# Shaping a nanobody against a Tnt1 Pol polyprotein fragment

The target is a segment of the retrovirus-related Pol polyprotein from the plant transposon TNT 1-94. The binding site is mostly helical. It includes charged target residues such as R20, E24, E62, R66 and D86, nonpolar ones such as F23, M48, L65 and I85, and loops around T55 and N83.

Target sequence: MKKKYQGTTRAKRQQLQLLRSEFETLRMKSGELVTDYFSQTMAIVNKMRIHDNKTEDVTIVEKILRSMTPKFNFVVCSIGKSNDIDELSIDELQSSLLIHEHKINKQGK

Starting nanobody: QVQLVESGGGLVQAEGSLRLSCLVSGDADLDYTMGWYRQAPGKQREFVARITLFDGTRYADSVRGRFTISKDNSKKTLYLQMGSLQPEDTAVYYCRLSSSYSYWGQGTQVTVSS

The predicted pose of the binder on its target:
Amino acid sequence: MKKKYQGTTRAKRQQLQLLRSEFETLRMKSGELVTDYFSQTMAIVNKMRIHDNKTEDVTIVEKILRSMTPKFNFVVCSIGKSNDIDELSIDELQSSLLIHEHKINKQGK
Amino acid sequence: QVQLVESGGGLVQAEGSLRLSCLVSGDADLDYTMGWYRQAPGKQREFVARITLFDGTRYADSVRGRFTISKDNSKKTLYLQMGSLQPEDTAVYYCRLSSSYSYWGQGTQVTVSS
């Protein structure tokens, strides 16, 4: 029982649940840049971490991998089938996806 | 809302086999990392195995080669095939689904007699 908390404790728990739902439903849109998707995702993650500092990097990495648009399918499958995704940093993932995006935009595939 | 229900535990003789199941219900598919953990009496819960959404698997050293994690997306079910069971494998086995929040099942008891 958290009697020393004001009535805002229930509101903060509801906000965290809404942020978790927003995190789980956010997907990269057709035509969106990798940089823009990461910015949106990390904004939600940062808000969640203010309320609850328990979201692991591997959870974020997996969410991003399942949220990429189909033109990233090959690189997503390659990364996802590695047994090292538990050790993959968010920055490393972004770098890999940016390299692939550059190749797609340069060659039209 | 996600719920996890384990089944398949029971009493088995050493060197025996069991298959544990974890049914995922609610508004979730199996596009998440899922795993099995176990807790023996007087010990902390320990990792057993996990499978990623891309079917990458990882096992604790103590079970590698004896246990196999798998899933069936059409049945929304995670499995743990347990072979060559030893008394040290006696524990309550828990299913976990890892999203922005960790969901845990209630556990299923596995008891291995010598």
């Amino acid at each position: 029982m958290k009697k020393k908390y004001q009535g805002t404790t229930r509101a903060k728990r509801q906000q965290l649940q809404l942020l978790r739902s927003e995190f789980e439903t956010l997907r990269m849109k057709s035509g969106e840049l990798v940089t823009d998707y990461f910015s949106q995702t990390m904004a939600i993650v940062n808000k969640m971490r203010i309320h609850d500092n328990k979201t692991e990097d591997v959870t974020i990495v997996e969410k991003i991998l399942r949220s990429m648009t189909p033109k990233f399918n090959f690189v997503v499958c390659s990364i996802g089938k590695s047994n090292d995704i538990d050790e993959l940093s968010i920055d490393e993932l972004q770098s890999s996806l940016l390299i692939h995006e550059h190749k797609i935009n340069k060659q039209g595939k | 809302q996600v719920q996890l229900v384990e089944s398949g535990g029971g009493l088995v003789q050493a060197e025996g086999s069991l298959r544990l199941s974890c049914l995922v219900s609610g508004d979730a598919d199996l596009d998440y990392t899922m795993g099995w953990y176990r807790q023996a009496p007087g010990k902390q819960r320990e990792f057993v195995a996990r499978i990623t959404l891309f079917d990458g698997t990882r096992y604790a050293d103590s079970v590698r080669g004896r246990f196999t994690i798998s899933k069936d997306n059409s049945k929304k079910t995670l499995y743990l095939q347990m072979g060559s069971l030893q008394p040290e494998d006696t524990a309550v086995y828990y299913c976990r689904l890892s999203s922005s929040y960790s969901y845990w099942g209630q556990g299923t008891q596995v008891t291995v007699s010598s």

Residues are numbered sequentially along each chain, not by an antibody scheme, and CDR1 to CDR3 are the nanobody's binding loops. Every structure and every effect on binding here comes from a computer prediction, and none is measured.

## 1. What do D31->S and Y32->K do in CDR1?

The predicted effect is negative. In the starting binder, the D31 backbone hydrogen-bonds to target R66, while Y32 rests against R66 and hydrogen-bonds to target E24. The variant has no reliable pose, but losing a ring and adding positive charge near an arginine may both hurt.

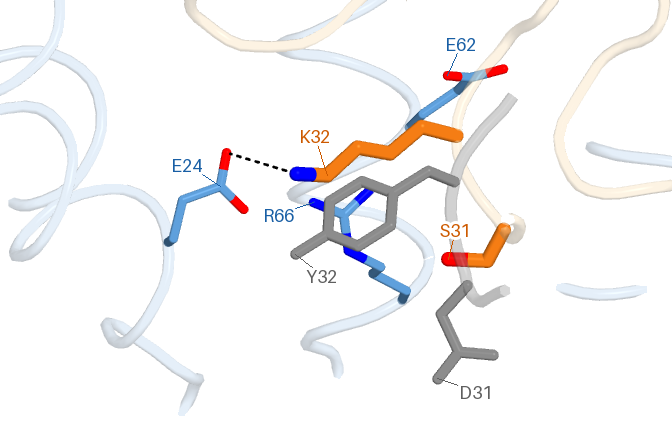
Y32->K and D31->S near target E24, E62 and R66, with old side chains gray, new ones orange and target residues blue. The close-ups each come from a single predicted structure, whose polar contacts are dashed; the text follows the consensus of the predictions, so the two can differ.

## 2. What about T33->Q, F54->Y, R96->K and Y101->V?

This design is much less likely to bind, by the model, which cannot place it with confidence. Binder T33 hydrogen-bonds to target E62, Y101 leans on R20, and R96 only grazes E56. Binder F54 lies against target L65, V76, C77 and G80, a largely nonpolar patch that may not welcome a hydroxyl.

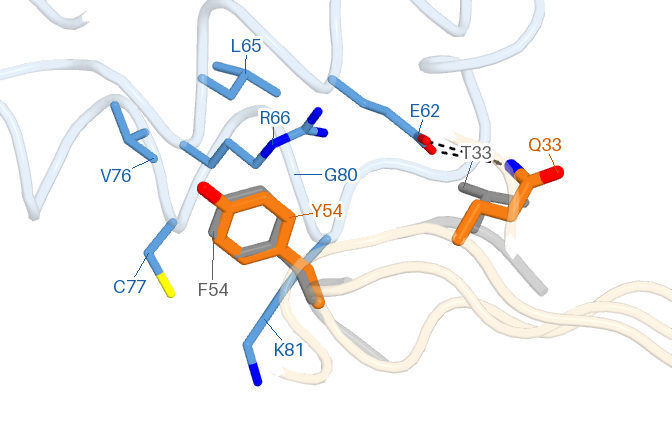
F54->Y and T33->Q with target E62, L65, V76, C77 and G80.

## 3. How do A28->G, Y32->N, T33->P and S100->A fare?

They come out far behind in the prediction, with no dependable pose. Binder A28 makes no lasting contact, but the other changes remove side chains that hydrogen-bond to the target: Y32 and S100 to E24, and T33 to E62. Losing these together with a ring may leave too little to hold on with.

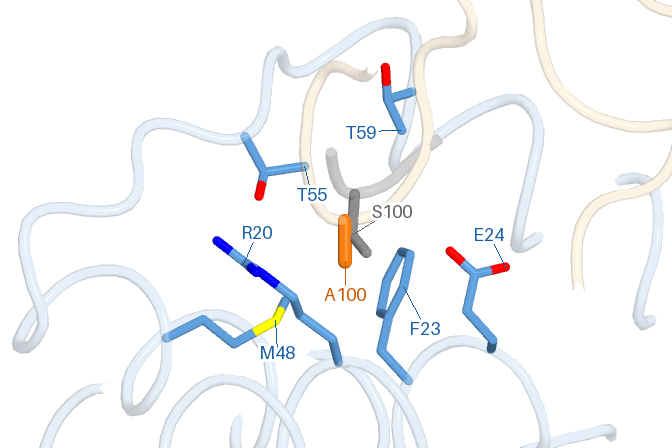
S100->A among target R20, F23, E24 and M48.

## 4. What happens with T33->N and S100->T?

The pair is computed to be strongly unfavorable. Both new side chains can still form hydrogen bonds, yet the pose is uncertain. Their shapes may suit target E62 and E24 less well, and threonine adds a branch where binder S100 meets target F23 and M48.

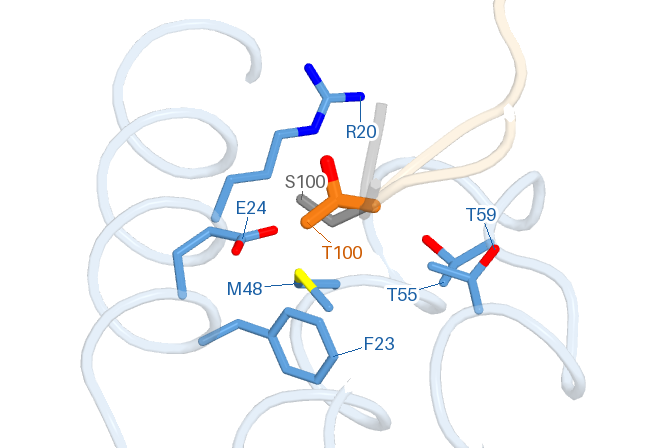
S100->T beside target F23, E24 and M48.

## 5. And T33->N with L53->Y?

This is a poorer predicted binder than the starting design, which remains the best design so far. Binder T33 in CDR1 and L53 in CDR2 both touch target E62, so the changes disturb one spot from two sides. Without a trustworthy pose, their effects cannot be separated.

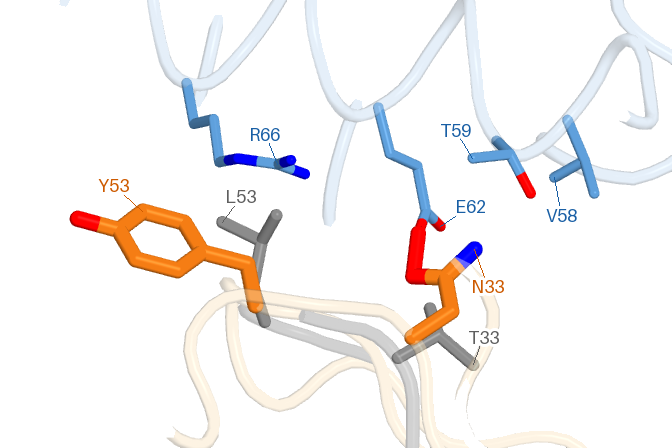
T33->N and L53->Y around target V58, T59, E62 and R66.

## 6. What comes of Y32->F, T33->P, G56->K and S102->P?

The predicted effect is positive, and this becomes the best design so far. Binder F32 gives up tyrosine's hydrogen bond but nestles against target F23, E24, T59 and K63. P33 rests on target E62, whose hydrogen bond now comes from binder T52.

Two previously idle binder positions join in: K56 touches target K81 and hydrogen-bonds to N83, and P102 meets K54. The broader contact plausibly outweighs losses such as binder F54's touch on target L65, though no single change can take the credit.

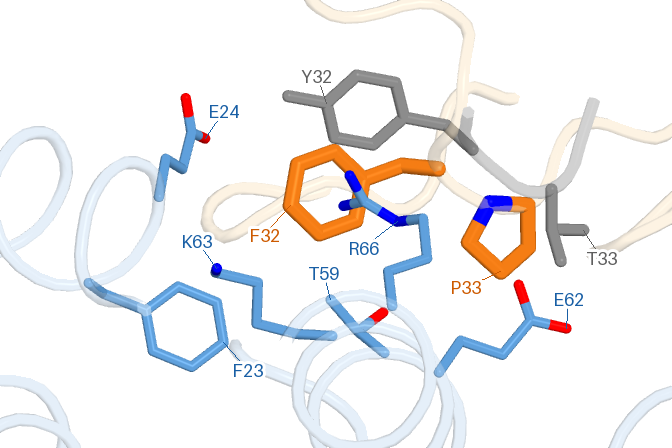
Y32->F and T33->P against target F23, E24, T59, E62 and K63.

## 7. What do L53->Y and S100->L do?

The design falls far behind in the prediction, and its placement is unreliable. Binder L53 sits against target L65 and R66, while S100 hydrogen-bonds to E24 and, through its backbone, to T55. Both replacements are bulkier and may not fit this arrangement of the loops.

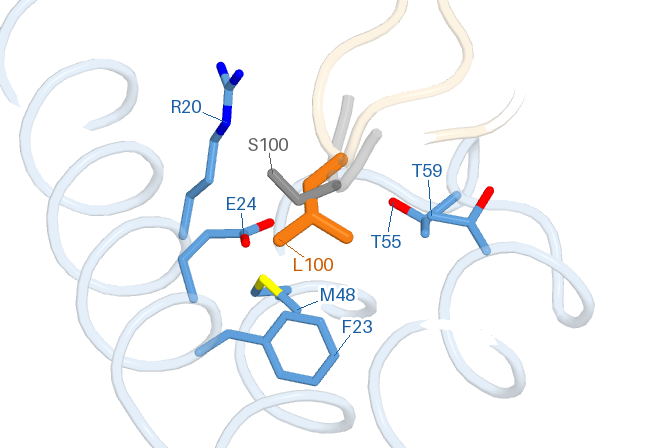
S100->L near target R20, F23, E24 and T55.

## 8. How about L53->E, F54->L, S98->Y and Y101->K?

The model finds binding far less likely and settles on no firm pose. Charge repulsion is one possibility, since binder position 53 borders target E62 and position 101 borders R20 and K54. The design also removes the F54 ring and adds bulk at S98, whose backbone bonds to target T59.

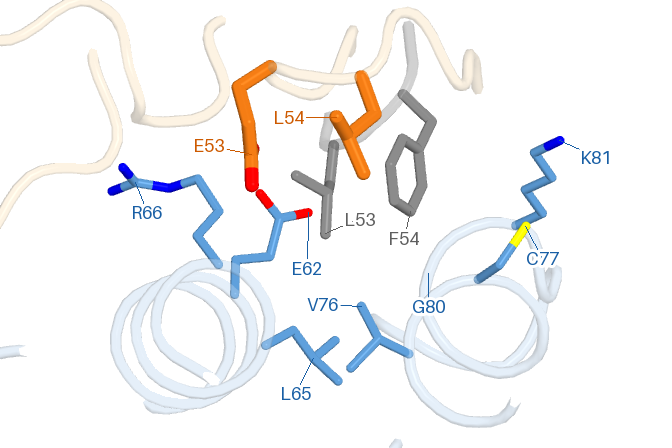
L53->E and F54->L, laid onto the earlier design's pose, with target E62, L65, R66 and V76.

## 9. What follows from R50->S and S99->N?

A much poorer predicted binder results, with no clear pose. Binder R50 forms a salt bridge with target D86, which a short, neutral serine cannot replace. That seems the likelier cost, as S99 only brushes target E24 and T59.

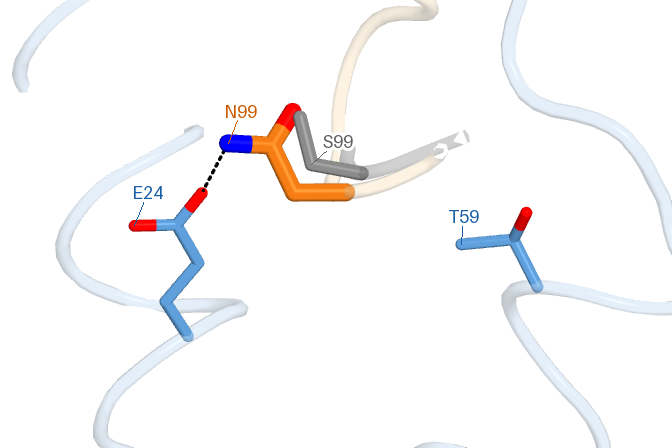
S99->N near target E24 and T59.

## 10. Where do P33->L and Y101->F lead?

The predicted effect is strongly negative. Binder P33 rests on target E62, and Y101 on R20 and K54. Leucine may loosen or crowd CDR1, and phenylalanine drops a hydroxyl in polar surroundings, but the modelled complex is too uncertain to tell.

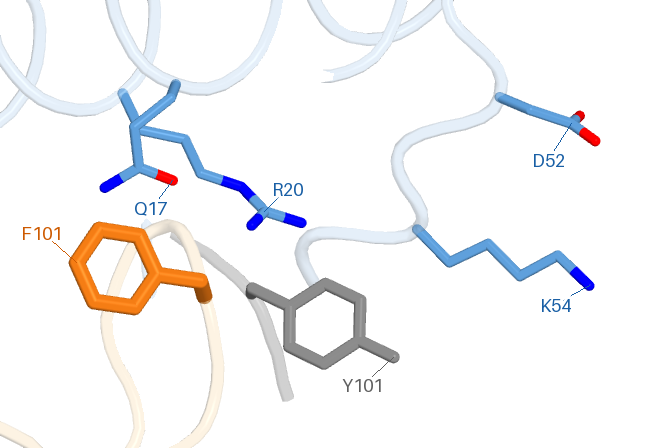
Y101->F beside target Q17, R20, D52 and K54.

## 11. What about L53->H and F54->L in CDR2?

These are computed to be highly unfavorable, leaving no credible pose. Histidine brings polarity next to target L65. Leucine stays nonpolar but may cover target V76, C77, G80 and K81 less fully than the flat ring of binder F54.

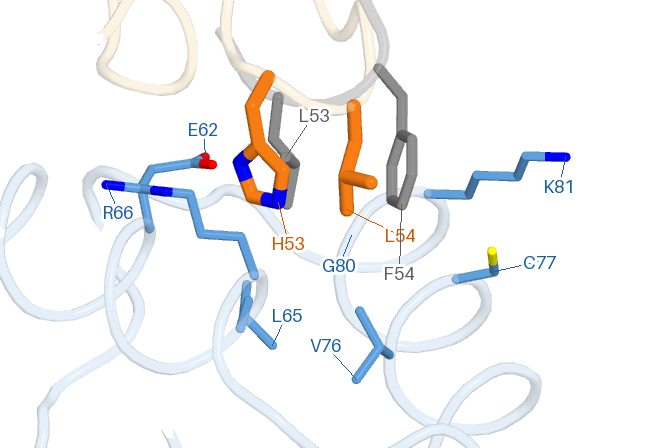
L53->H and F54->L facing target L65, R66, V76, C77 and G80.

## 12. What happens with L53->Y, R58->K, S98->A and S100->L?

This design comes out ahead in the prediction and is carried forward. The pose shifts, and binder L100 trades serine's bond to target E24 for a nonpolar pocket of F23, I44, V45 and M48, while its backbone bonds to N53 and T55. Binder Y53 keeps the backbone bond to target E62 and lies along E62 and R66.

Binder K58 pairs with target E56 instead of D86, R50 also reaches E56, and A98 loses a backbone bond to T59. Design 7 has the same Y53 and L100 with the opposite outcome, so R58->K, S98->A or both make the difference, perhaps by letting the binder resettle and bury the leucine.

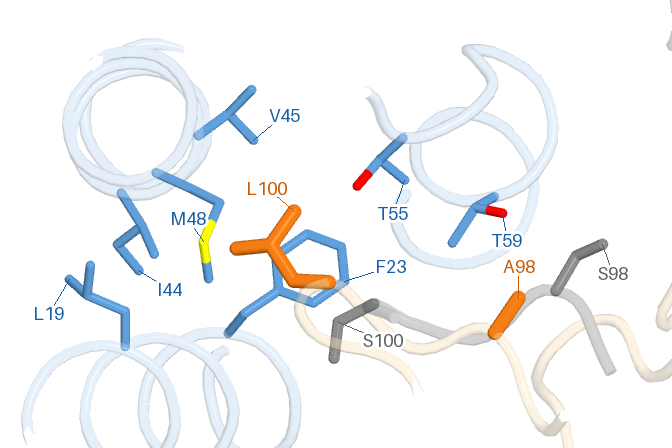
S100->L and S98->A with target F23, I44, V45, M48, T55 and T59.

## 13. What do A28->G and L30->I bring to CDR1?

They give a better predicted binder, now the best design so far. Neither position touches the target steadily before or after, so the effect is presumably indirect, through loop shape. Binder D29 gains contact with target E24 and A98 regains the backbone bond to T59, while D31 loses a salt bridge to R66.

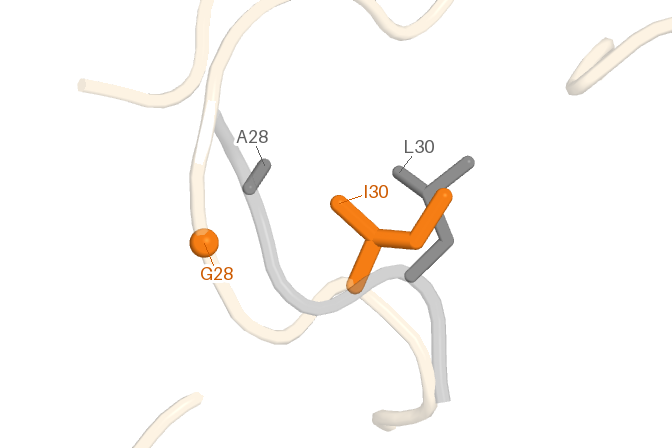
A28->G and L30->I, with no target residue close enough to be drawn.

## 14. How do Y53->F, F54->N, K56->E and T57->G fare?

By the model, binding is much less likely, and no convincing pose emerges. Binder Y53 borders target E62 and R66, and T57 only skims D86. The larger costs may be swapping the F54 ring, now against target L65, G80 and I85, for a small amide, and reversing the charge of K56, which bonds to the target S82 backbone.

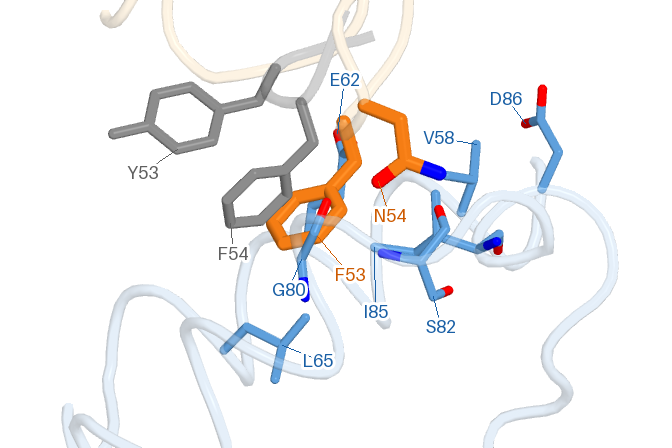
Y53->F and F54->N, laid onto the earlier design's pose, with target E62, L65, G80 and I85.

## 15. What about F32->H, K56->R, A98->L and Y101->R?

The combination is computed to be very unfavorable, and the pose moves. Binder R56 still hydrogen-bonds to the target, at N83, and L98 keeps the backbone bond to T59 while adding contact with E56. However, H32 makes only glancing contacts and leaves target F23 and K63, and R101 sets positive charge beside R20. These two plausibly cost most, along with the lost salt bridges from binder D29 to target R66 and binder R50 to target E56.

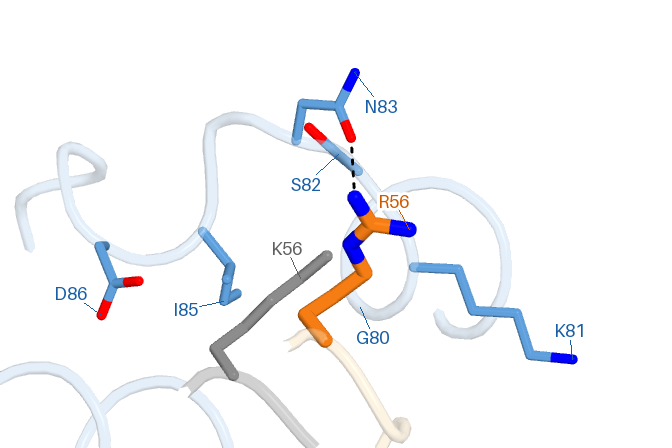
K56->R along target K81, S82, N83 and I85.

## 16. What comes of F32->Y and K56->G?

Restoring these two starting residues has a large negative predicted effect. Binder Y32 recovers its hydrogen bond to target E24 but loses F23 and K63, and G56 gives up lysine's hold on S82, N83 and I85. The pose shifts and the same two salt bridges disappear. New contacts, including binder K58 with target D86, apparently do not compensate.

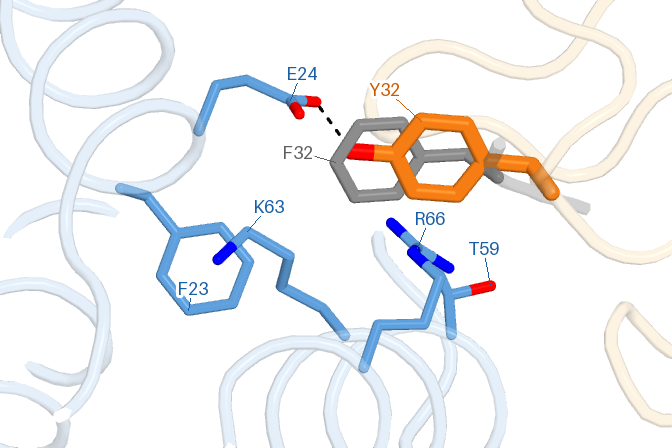
F32->Y among target F23, E24, T59, K63 and R66.

## 17. What do F54->L and Y101->H do?

They land far behind in the prediction, with the pose in doubt. Binder F54 covers target E62, L65, G80 and I85, while Y101 spans L16, Q17 and R20. Smaller side chains probably fill both surfaces less well.

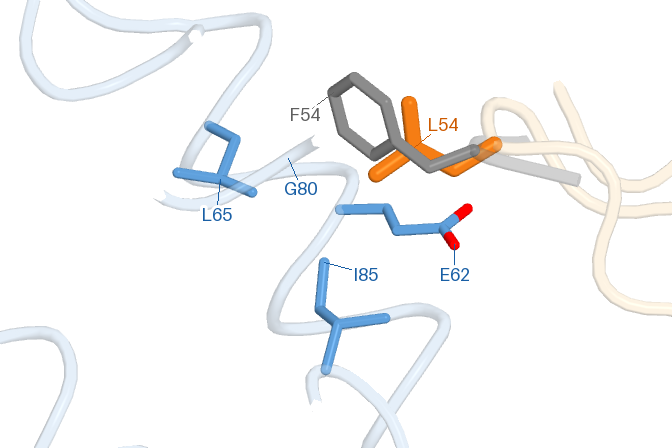
F54->L against target E62, L65, G80 and I85.

## 18. And T52->D, K58->R, S99->G and Y101->P?

This is a far poorer predicted binder that the model cannot position reliably. Binder T52 hydrogen-bonds to target E62, which would likely repel an aspartate. Glycine removes the S99 hydroxyl that bonds to target E24, and proline removes the Y101 ring and may distort its backbone bond to R20. Binder K58 has little contact to lose.

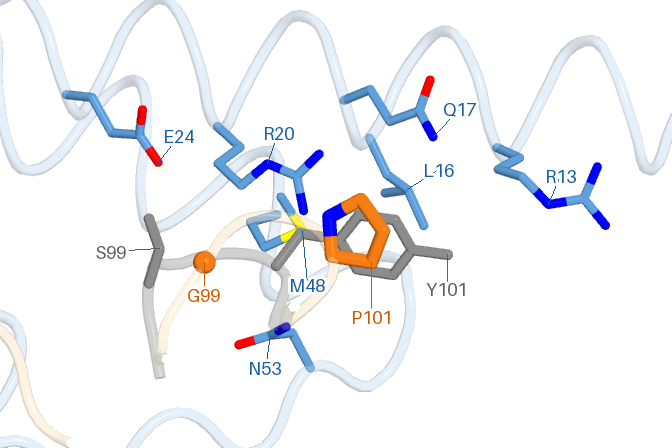
S99->G and Y101->P, laid onto the earlier design's pose, with target L16, Q17, R20 and E24.

## What does this target want from a binder?

Design 13 is the best overall, a far better predicted binder than the start, with a confidently modelled interface. It carries A28->G, L30->I, Y32->F, T33->P, L53->Y, G56->K, R58->K, S98->A, S100->L and S102->P.

Final nanobody: QVQLVESGGGLVQAEGSLRLSCLVSGDGDIDFPMGWYRQAPGKQREFVARITYFDKTKYADSVRGRFTISKDNSKKTLYLQMGSLQPEDTAVYYCRLASLYPYWGQGTQVTVSS

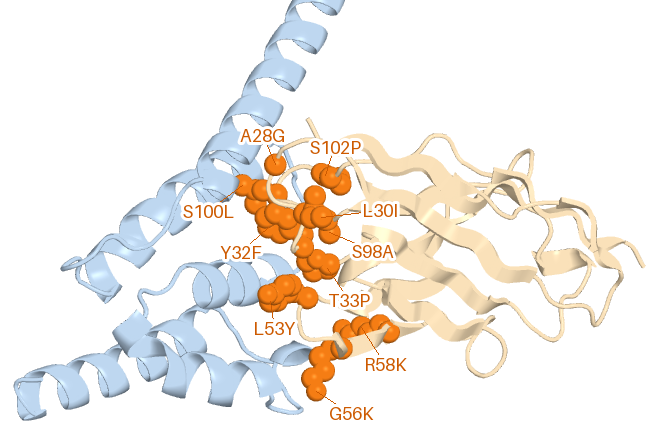
The whole final complex, with the target pale blue, the binder pale orange and side chains that differ from the start as orange spheres.

The predictions favor nonpolar and aromatic anchors in all three binder loops: F32 against target F23 and T59, F54 against L65 and I85, Y101 along L16, Q17 and R20, and L100 in the F23, I44, V45 and M48 pocket. L100 and Y53 are favored only alongside K58 and A98, and P33 likewise depends on its company.

Around these anchors, the predictions favor matched polar partners. Binder D29 pairs with target R66, and R50 with E56 and D86. Binder T52 hydrogen-bonds to target E62, K56 to the S82 backbone, S99 to E24, and Y103 to R20 and E24.

Because changes always come in groups, the cautions are inferences. The predictions argue against replacing binder F54 or Y101, putting a polar side chain at position 32, or stripping the side chain from K56 or the charge from R50. They also disfavor acids beside target E62 and positive charge beside target R20.